# Recognition of a Glycine-Flanked Arginine by a Two-Helix Minibinder

The most distinctive residue of this site is an arginine, a lone positive charge on a target helix with a glycine close by on either side. Around it lie a tyrosine, a strand carrying methionine and serine, and loops rich in proline. The target is a nuclear transport factor 2 family protein from unclassified *Streptomyces*, and the sequence shown may be one domain of it. The binder is a 63-residue minibinder that meets the site with two helices. Every structure and every effect described here was computed, not measured; the effects are plausible but unverified.

Target sequence: MVALWEQHTANGFVVKDADLAAATMVEGASVMHLPTMSGGFGKNYLRGYYRGVFTPGIPRNTTAETVDRSVGSDSLIEEIIMRMPHDQEIPFLLPGPAATGRTVEVPLVVVVKFRDGLMASERLYRDQAAVLAQIGLITAEDLPMAEFTEAARFLRDEVMS

Starting binder sequence: MSLLQRRKIRVALIHAKNVDDAYDELKRVAKTSASDDDDRKRARRRLLDHMEDFKVAVKEVLQ

Predicted structure:
């Protein structure tokens, strides 16, 4: 389960091979980035999604830092800090806005379900307000939210240590 | 137009751009005397893959 998840992640992020990423999924699999509803249903559709939308949409120098991981019998939850230079459009994160030249750092939670030794579903939750604030679409000082630097410090100091 | 329909169309348009780019690459590789037969086959395969992805995405728009 953990090894399959790490293989899926490596195939999508590090290897950037949609066919290999799709090979870790069941035929009826689903992937959904909930803040933007980016993703889809079905292994054939998702192969195209990874090939044409997700993998090309990952900026160079993107990093991912695992905060924590919880493993159930047929499920895995991972907390991640993603850091992405906004030097291109990022369709799954910011559909529409052109590159701002700013770097986005965002916490996200991935919920993964497994069936028959393969990934059946992947749902991604994240602080989209922090994303919007960092690229300048909203102003954090005017809203009941924290800047991500405070949240990042908490995670690194109190959870990851 | 609904947000769902708009998102499906956005995905299809991404695939359409990928088709355009793959076609331009195939033209470039076909004109380069240094290109070998494997380079041309790979460029053709990428074009066909993006065309399939576009077709699948359009079916999602139309359902």
């Amino acid at each position: 389960m953990v090894a399959l998840w790490e293989q899926h992640t490596a195939n999508g992020f590090v290897v950037k091979d949609a066919d290999l990423a799709a090979a870790t999924m069941v035929e009826g699999a689903s992937v959904m980035h909930l803040p933007t509803m980016s993703g889809g249903f079905g292994k054939n559709y998702l192969r195209g999604y990874y090939r044409g939308v997700f993998t090309p949409g990952i900026p160079r120098n993107t990093t991912a830092e695992t905060v924590d991981r919880s493993v159930g019998s047929d499920s895995l939850i991972e907390e991640i800090i993603m850091r992405m230079p906004h030097d291109q459009e990022i369709p799954f994160l910011l559909p529409g806005p052109a590159a701002t030249g700013r770097t986005v750092e965002v916490p996200l939670v991935v919920v993964v379900k497994f069936r028959d030794g393969l990934m059946a579903s992947e749902r991604l939750y994240r602080d989209q307000a922090a994303v919007l604030a960092q690229i300048g679409l909203i102003t954090a000082e005017d809203l009941p939210m924290a800047e991500f630097t405070e949240a990042a410090r908490f995670l690194r100091d109190e959870v990851m240590s | 137009m609904s947000l769902l329909q708009r998102r499906k169309i956005r995905v299809a348009l991404i695939h359409a751009k990928n088709v355009d780019d793959a076609y331009d690459e195939l033209k470039r590789v076909a004109k380069t005397s240094a290109s070998d037969d494997d380079d041309r086959k790979r460029a053709r395969r990428r074009l066909l893959d993006h065309m399939e992805d576009f077709k699948v995405a359009v079916k999602e728009v139309l359902q």

The arginine is the target's Arg51, between Gly48 and Gly52. In the starting design, binder Asp53 on helix 2 formed a salt bridge with it, and binder Asp49 packed on it. Val56 and Glu60, farther along helix 2, lay on target Tyr45. On helix 1, Arg7 packed on target Met37, Arg10 on Pro95, Ile14 on Val53 and Pro91, and His15 on Gly52, while Asn18 hydrogen-bonded to the backbone of Gly52.

## Val11His + Tyr23Lys + Arg40Lys

Val11, on helix 1, only grazed the target's Tyr45 and Val53. Tyr23 on helix 1 and Arg40 on helix 2 had no steady contact with the target. When the three replacements were modeled together, the complex with the target was stabilized, and the mutant became the best design so far. His11 now packed on target Ser38, Gly39, Tyr49 and Val53 and hydrogen-bonded to Tyr45. Binder Arg7 gained packing on Ser38 and a hydrogen bond to the backbone of Gly39. A polar aromatic ring probably suits this mixed surface better than valine, though the three changes were not tested apart.

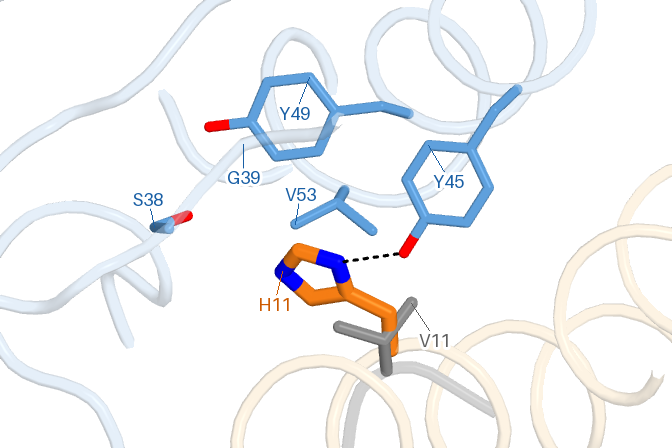
Val11His beside target residues Ser38, Gly39, Tyr45, Tyr49 and Val53, with the old side chain in gray, the new one in orange and the target's residues in blue. Here and below, any dashes link polar atoms that lie close in one sampled model; the discussion ignores those that don't recur across predictions.

## Asp49Asn

Asp49, on helix 2, packed on the target's Arg51. The replacement kept the size of the side chain but removed its negative charge. Predicted affinity for the Asp49Asn mutant went down, and by a wide margin, so the replacement was not kept. The model no longer placed the binder with confidence, which left no new contacts to read. The old contacts alone do not explain so steep a fall from so small a change.

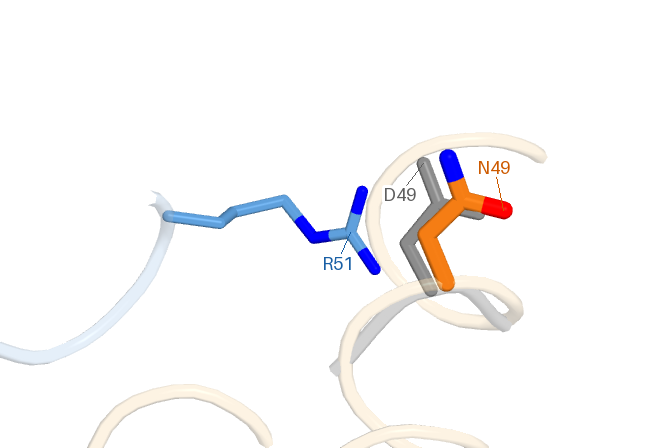
Asp49Asn laid onto the earlier design's pose, with target residue Arg51.

## Arg7Lys + His11Phe + Ile14Tyr + Asp49Asn

Three of these positions lie on helix 1. Arg7 packed on target Met37, Ser38 and Gly39 and hydrogen-bonded to Tyr45 and to the backbone of Met37 and Gly39. His11 had the contacts described above, Ile14 packed on Val53 and Pro91, and Asp49 on Arg51. The mutant was predicted to engage the target far less strongly than the best design so far, which stood unchanged. No reliable placement emerged. Phenylalanine cannot form histidine's side-chain hydrogen bond to Tyr45, which may have contributed, but Asp49Asn had already fared badly alone on this background.

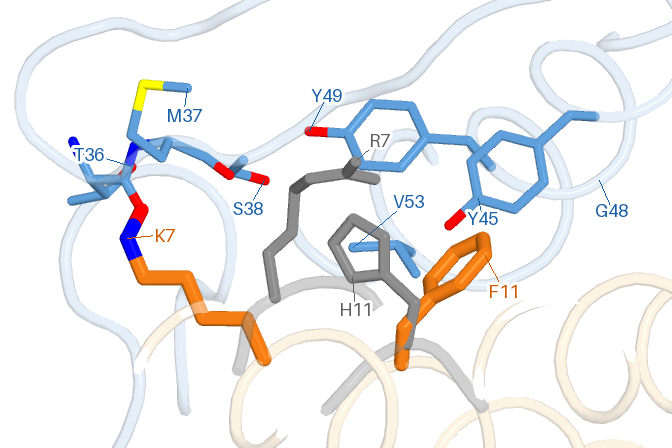
Arg7Lys and His11Phe near target residues Thr36, Met37, Ser38, Tyr45, Gly48, Tyr49 and Val53.

## Leu3Asn + Asp49Glu + Val56Asn

Leu3, near the start of helix 1, packed on target Met37; Asp49 packed on Arg51, and Val56 on Tyr45. The combination was likely a severe setback, and the best design so far was retained. The binder's position became uncertain in the model. Two of the replacements put polar amides where nonpolar side chains had met Met37 and Tyr45, a plausible source of trouble, but the shares of the three cannot be separated.

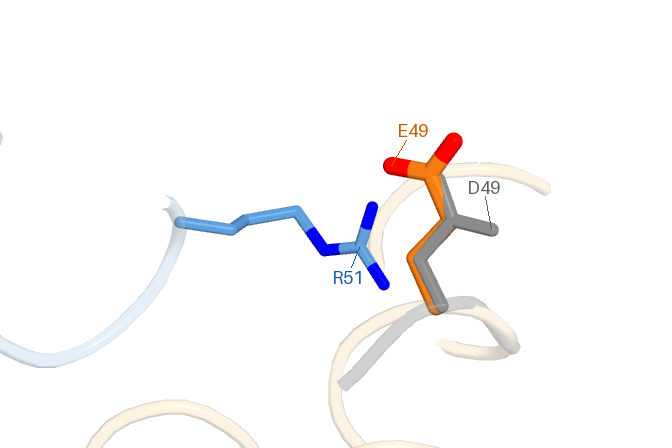
Asp49Glu near target residue Arg51.

## Arg7Met + His11Met + His15Asp + His50Phe

Arg7 and His11 held the target's Met37 to Tyr45 region through packing and hydrogen bonds. His15 packed on Gly48 and Gly52, and His50, on helix 2, just grazed Arg51. As a result of the four replacements, much of the predicted affinity toward the target was lost, and none was carried forward. With no dependable pose, the new side chains could not be assigned contacts. Methionine at position 11 gives up a polar ring and its hydrogen bond, one possible reason among four changes.

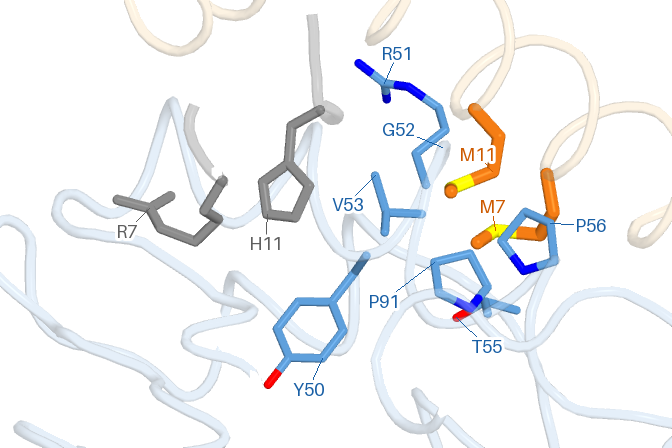
Arg7Met and His11Met laid onto the earlier design's pose, with target residues including Arg51, Gly52, Val53 and Pro91.

## Arg7Gly + Arg10Tyr + His50Tyr

Arg7 still had its packing and hydrogen bonds around target Met37, Arg10 packed on Pro95, and His50 made only slight contact with Arg51. When this mutant was modeled, the complex with the target was strongly destabilized, and the best design so far did not change. The pose could not be trusted. Glycine has no side chain to replace what Arg7 did, and it also tends to loosen a helix; either could have hurt, with the other two replacements as further suspects.

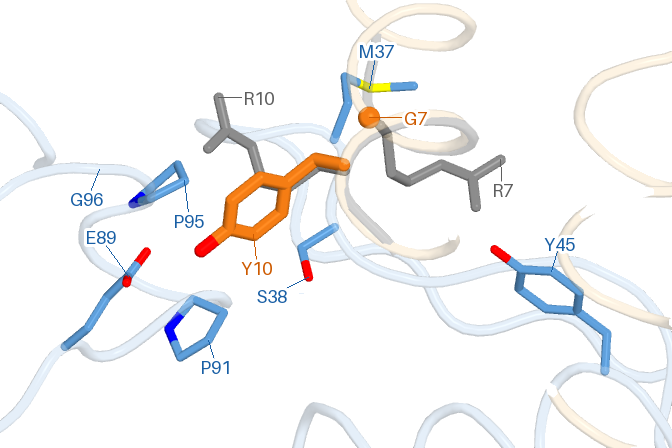
Arg7Gly and Arg10Tyr laid onto the earlier design's pose, with target residues including Met37, Tyr45, Glu89 and Pro95.

## Lys8Gln

Lys8, on helix 1, made only fleeting contact with the target's Tyr45. Its replacement was neutral but still polar. Predicted affinity for the Lys8Gln mutant went up by a large margin, and it became the best design so far. Gln8 itself touched Tyr45 as lightly as before. The visible gains were at its neighbors: Arg7 packed on Pro95 and exchanged its hydrogen bond to the backbone of Gly39 for one to the backbone of Thr36, and His11 added a hydrogen bond to Ser38. Why so light a contact should matter so much is not clear from the structure.

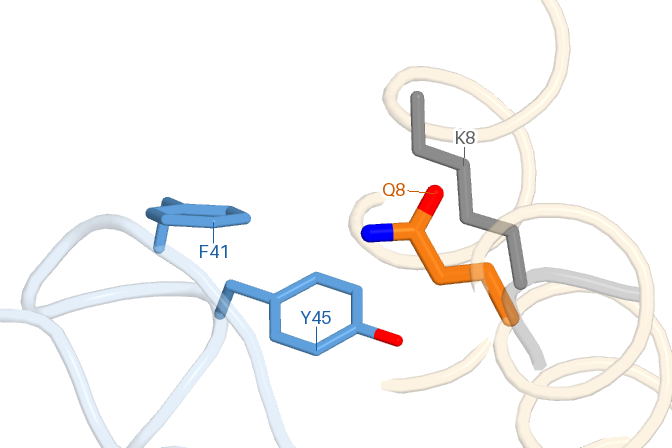
Lys8Gln near target residues Phe41 and Tyr45.

## Leu3Phe + Leu4Gln + Arg10Gln + Ala57Glu

Leu3 packed on target Met37 and Leu4 on Met32. Arg10 now formed a salt bridge with Glu89 besides packing on Pro95, and Ala57, on helix 2, brushed Tyr45. The mutant was predicted to engage the target less strongly than the best design so far, which was kept. Phe3 packed on Thr36 and Met37, and Glu57 gained packing and a hydrogen bond at Tyr45. Gln10 kept Pro95 but lost the salt bridge, while Gln4 had only marginal contact with Met37 and Phe41. Losing the charge pairing with Glu89 is a likely part of the cost.

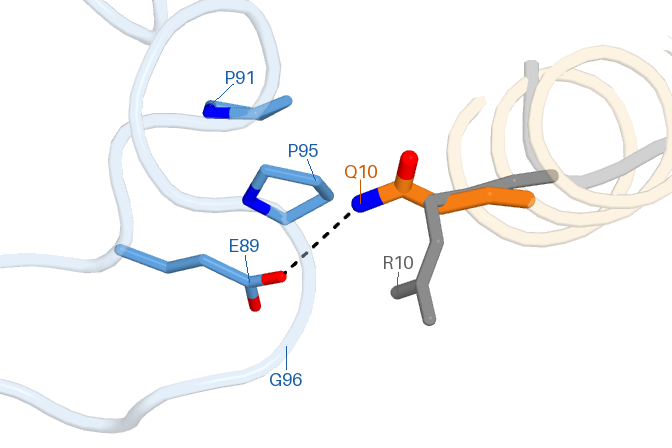
Arg10Gln near target residues Glu89, Pro91, Pro95 and Gly96.

## Asp49Arg + Asp53Tyr + Ala57Asp + Glu60Asp

All four positions are on helix 2. Asp49 and Asp53 both formed salt bridges with the target's Arg51, and Asp53 also packed on Gly48. Ala57 made slight contact with Tyr45, and Glu60 packed on it. The combination was likely a major setback, and the best design so far stayed in place. The model lost its confident pose. Bringing an arginine up to Arg51 while removing both negative partners probably set like charges against each other.

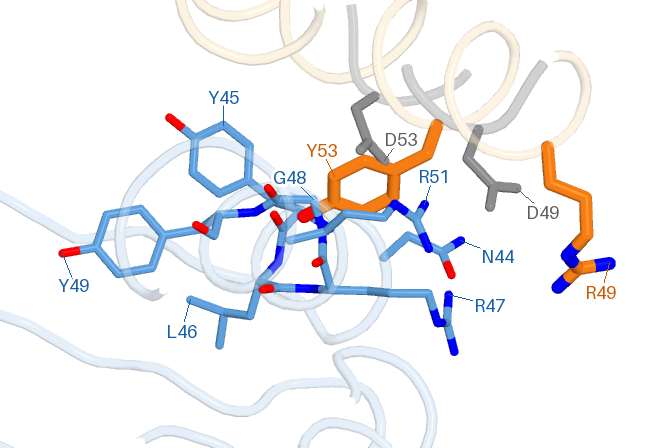
Asp49Arg and Asp53Tyr laid onto the earlier design's pose, with target residues including Tyr45, Gly48 and Arg51.

## Leu4Gln + Arg10Lys + Ile14Lys + Glu60Leu

Leu4 packed on target Met32, Arg10 paired with Glu89 and packed on Pro95, Ile14 packed on Val53 and Pro91, and Glu60 packed on Tyr45. As a result of these replacements, a great deal of predicted affinity was lost, and the mutant was set aside. No firm binding arrangement remained. A charged lysine in place of Ile14, against valine and proline, is a reasonable suspect, but it was not tested alone.

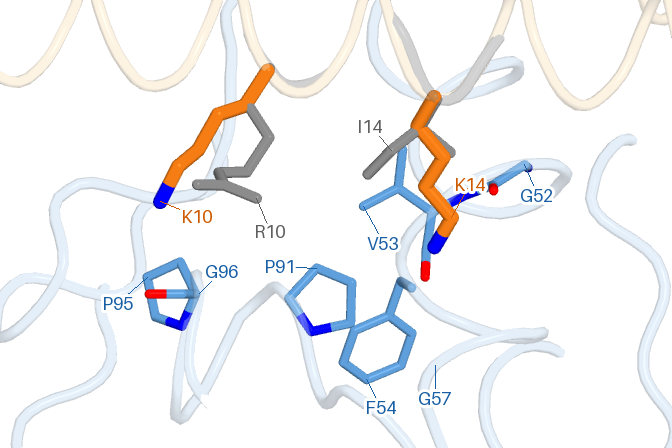
Arg10Lys and Ile14Lys laid onto the earlier design's pose, with target residues including Val53, Pro91 and Pro95.

## Asp49Asn, on the Gln8 background

The replacement was modeled again, now in a binder carrying Gln8. Here Asp49 both packed on the target's Arg51 and formed a salt bridge with it. When Asp49Asn was modeled, the complex with the target was essentially unaffected, and the best design so far kept its aspartate. Asn49 still packed on Arg51 without the salt bridge. Leu4 gained packing on Phe41, and Val56 lost Asn44. Asp53 still paired with Arg51, which may be why the second charge could be spared.

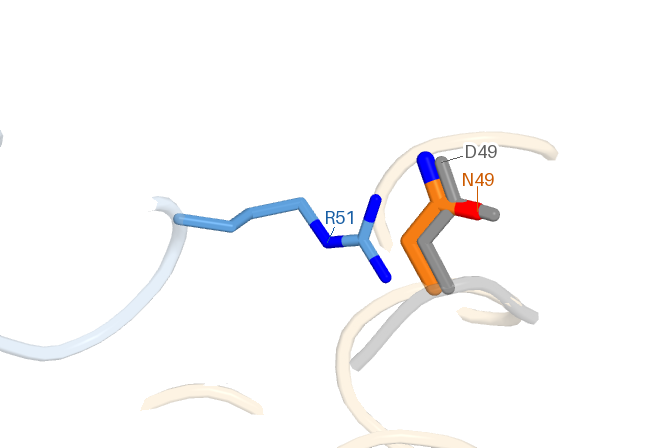
Asp49Asn near target residue Arg51, on the Gln8 background.

## Val56Lys

Val56, on helix 2, packed on the target's Asn44 and Tyr45. Predicted affinity for the Val56Lys mutant went down sharply, and valine was retained. The pose was no longer confident. Since this was a single replacement, the loss belongs to it: a long, charged side chain probably fits poorly where a compact nonpolar one had rested on Tyr45.

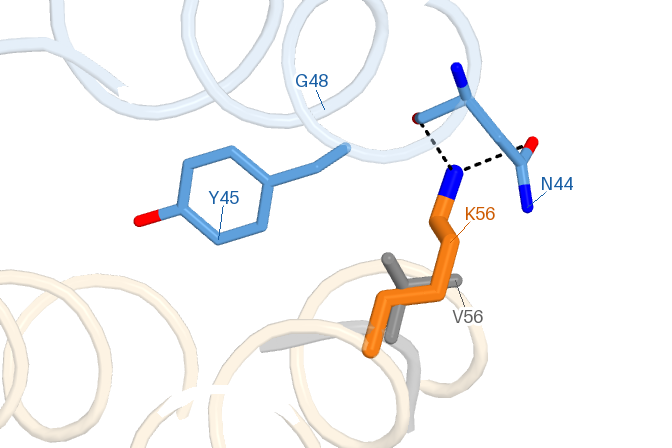
Val56Lys near target residues Asn44, Tyr45 and Gly48.

## Arg7Met

Arg7 hydrogen-bonded to the backbone of target Thr36 and packed on Met37 and Pro95. Methionine had been modeled here before, but only in company. The Arg7Met mutant was predicted to engage the target more strongly than the best design so far, and it took that place. Met7 packed on Met37, Ser38 and Pro95. Leu3 gained Thr36, and Leu4 gained Met37 and Phe41, while Asp49 lost its salt bridge with Arg51. A flexible nonpolar side chain probably suits the methionine and proline here well enough to repay the lost hydrogen bond.

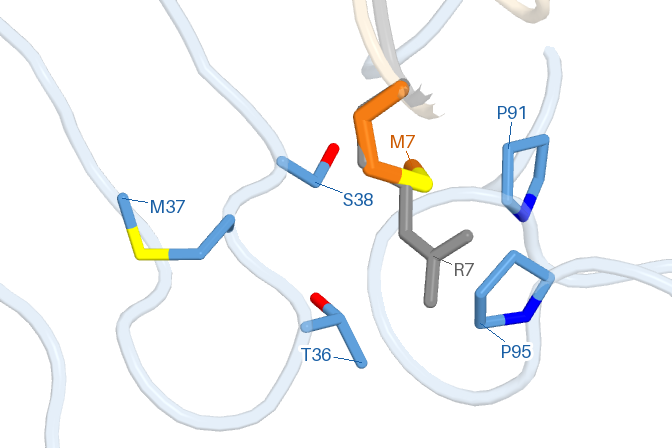
Arg7Met near target residues Thr36, Met37, Ser38, Pro91 and Pro95.

## Arg10Gln + Asp53Ser + Ala57Phe

Arg10 paired with target Glu89 and packed on Pro95. Asp53 paired with Arg51 and packed on Gly48, and Ala57 lightly touched Tyr45. The combination was likely a heavy setback, and the best design so far was unchanged. The binder could not be placed reliably. Two salt bridges lost their charged binder partners at once, which probably accounts for some of the damage, although the bulk of Phe57 may have added to it.

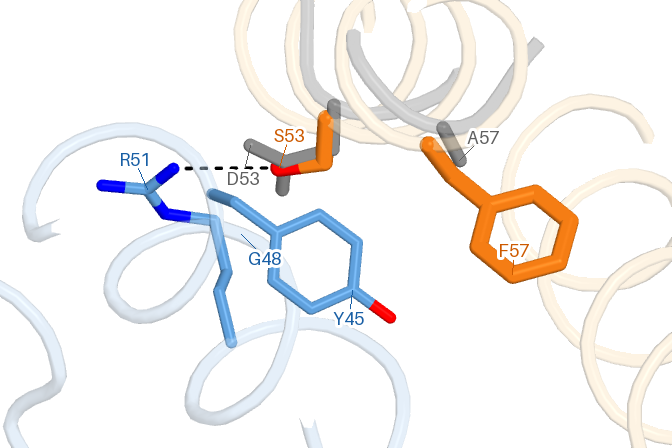
Asp53Ser and Ala57Phe near target residues Tyr45, Gly48 and Arg51.

## Met7Lys

Met7 packed on the target's Met37, Ser38 and Pro95. As a result of Met7Lys, predicted affinity toward the target was lost on a large scale, and methionine stayed. The model gave no trustworthy pose. Lysine probably brings a charge into largely nonpolar surroundings without a suitable partner; the earlier Arg7, also charged, had at least been anchored by hydrogen bonds.

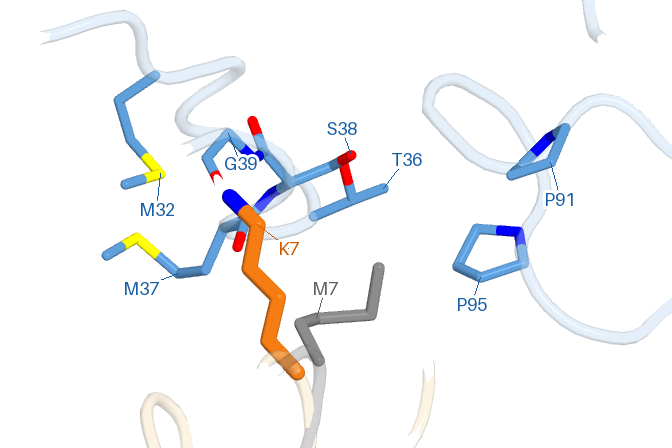
Met7Lys laid onto the earlier design's pose, with target residues including Thr36, Met37, Ser38 and Pro95.

## His11Tyr + His15Ala + Asn18Ser + Asp49Asn

His11 hydrogen-bonded to target Ser38 and Tyr45 amid wide packing. His15 packed on Gly48 and Gly52, Asn18 hydrogen-bonded to the backbone of Gly52, and Asp49 packed on Arg51. When the four replacements were modeled, the complex with the target was destabilized, and none was adopted. Tyr11 packed on Tyr45, Gly48, Tyr49 and Val53 and hydrogen-bonded to the backbone of Gly48 and Tyr49, but left Ser38. Ala15 and Ser18 had no steady contacts, and Ile14 lost Val53 and Pro91. The new bonds of Tyr11 probably did not make up for these combined losses.

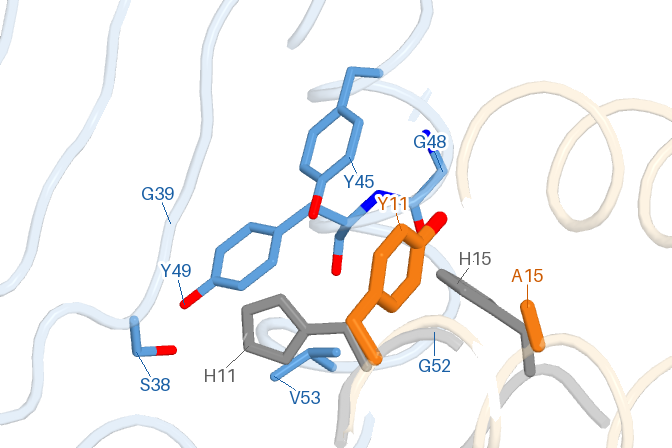
His11Tyr and His15Ala near target residues including Ser38, Tyr45, Gly48, Tyr49 and Gly52.

## Asp49Met + Val56Thr + Glu60Arg

On helix 2, Asp49 packed on the target's Arg51, and Val56 and Glu60 packed on Tyr45. Predicted affinity for this mutant went down steeply, and the best design so far was kept. Its pose was not dependable. Glu60Arg placed another positive charge on the helix that faces Arg51, a possible cause, but the three effects cannot be told apart.

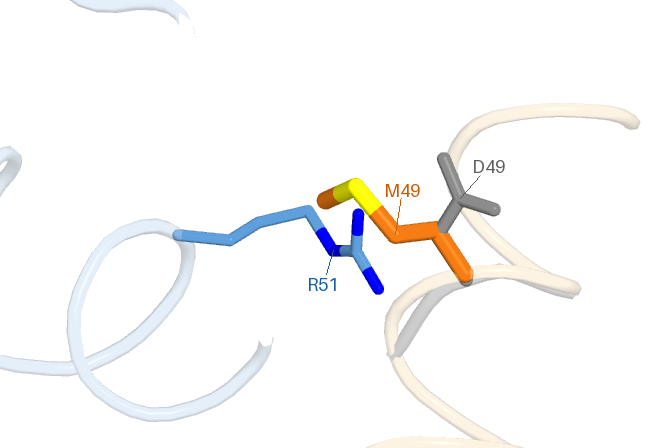
Asp49Met laid onto the earlier design's pose, with target residue Arg51.

## Asp49Asn, on the Met7 background

Asp49 now packed on the target's Arg51 without a salt bridge. The Asp49Asn mutant was predicted to engage the target about as strongly as the best design so far, which again kept aspartate. Asn49 packed on Arg51 just as its predecessor had. With no salt bridge to lose, the near-equal size of the two side chains probably explains the small effect.

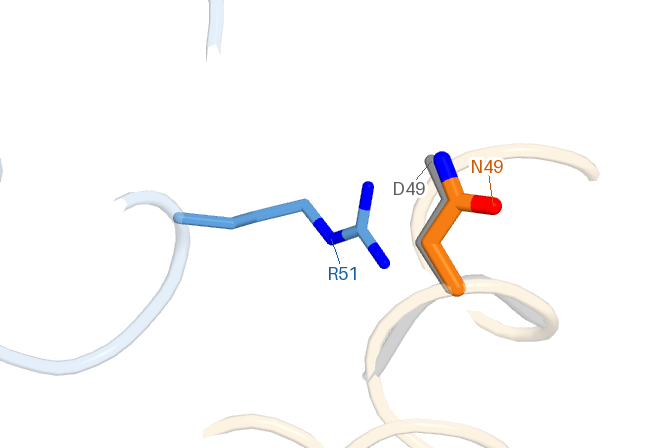
Asp49Asn near target residue Arg51, on the Met7 background.

## Asp20Val + Asp38Ala + Asp49Asn + Glu60Ala

Asp20 on helix 1 and Asp38 on helix 2 had no steady contact with the target. Asp49 packed on Arg51, and Glu60 on Tyr45. The combination was likely an improvement, and all four replacements were carried forward. Val20 and Ala38 still touched nothing steadily, Asn49 kept Arg51, and Ala60 kept Tyr45. The contacts hardly changed, so they do not show where the gain arose. Asp49Asn alone had made little difference on this background, which points toward the other three without singling one out.

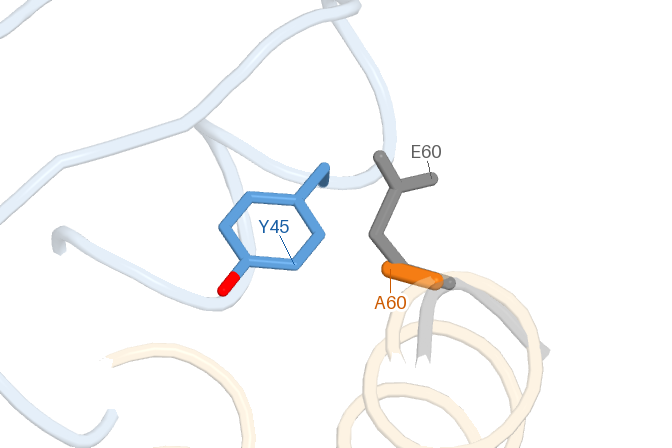
Glu60Ala near target residue Tyr45.

## The best design overall

The last mutant was the best overall, with a confident predicted interface and a large predicted gain over the starting design. It carried Arg7Met, Lys8Gln, Val11His, Asp20Val, Tyr23Lys, Asp38Ala, Arg40Lys, Asp49Asn and Glu60Ala.

Final binder sequence: MSLLQRMQIRHALIHAKNVVDAKDELKRVAKTSASDDADKKRARRRLLNHMEDFKVAVKAVLQ

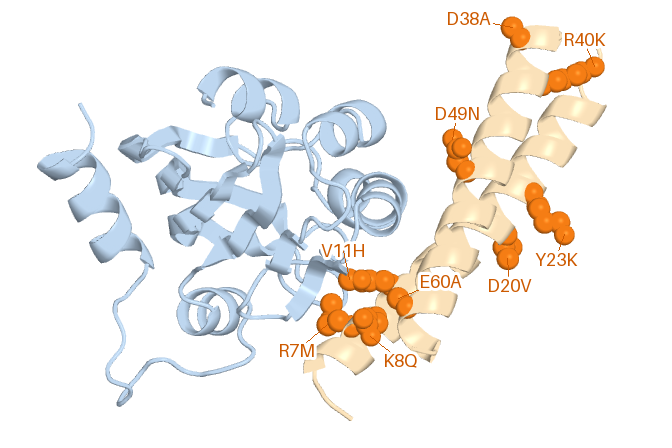
The whole final complex, with the target in pale blue, the binder in pale orange and the side chains that differ from the start as orange spheres.

## What this target wants from a binder

The predictions favor a helix 1 that is nonpolar where it meets target Met37 and Pro95. Position 7 did best as methionine, and lysine there was costly even alone. Leu3 and Leu4 extend this contact toward Thr36 and Phe41. Position 8 favored neutral glutamine over lysine, for reasons the contacts leave open.

Position 11 favors histidine, which packs broadly and hydrogen-bonds to target Ser38 and Tyr45; phenylalanine, methionine and tyrosine all appeared in weaker combinations. Arg10 for Glu89, Ile14 for Val53 and Pro91, His15 for the glycines, and Asn18 for the backbone of Gly52 are best kept, though their replacements were only ever tested in company.

On helix 2, Asp53 is the charged partner for Arg51, and every combination that removed it was predicted to fare much worse. Position 49 tolerated asparagine in the later backgrounds but not in the earliest, so its freedom depends on context. Position 56 calls for a compact nonpolar side chain and should not be lysine. Alanine was acceptable at position 60, within a favorable combination. Above all, the predictions advise against extra positive charge near Arg51 and against unpartnered charge on the methionine and proline surface.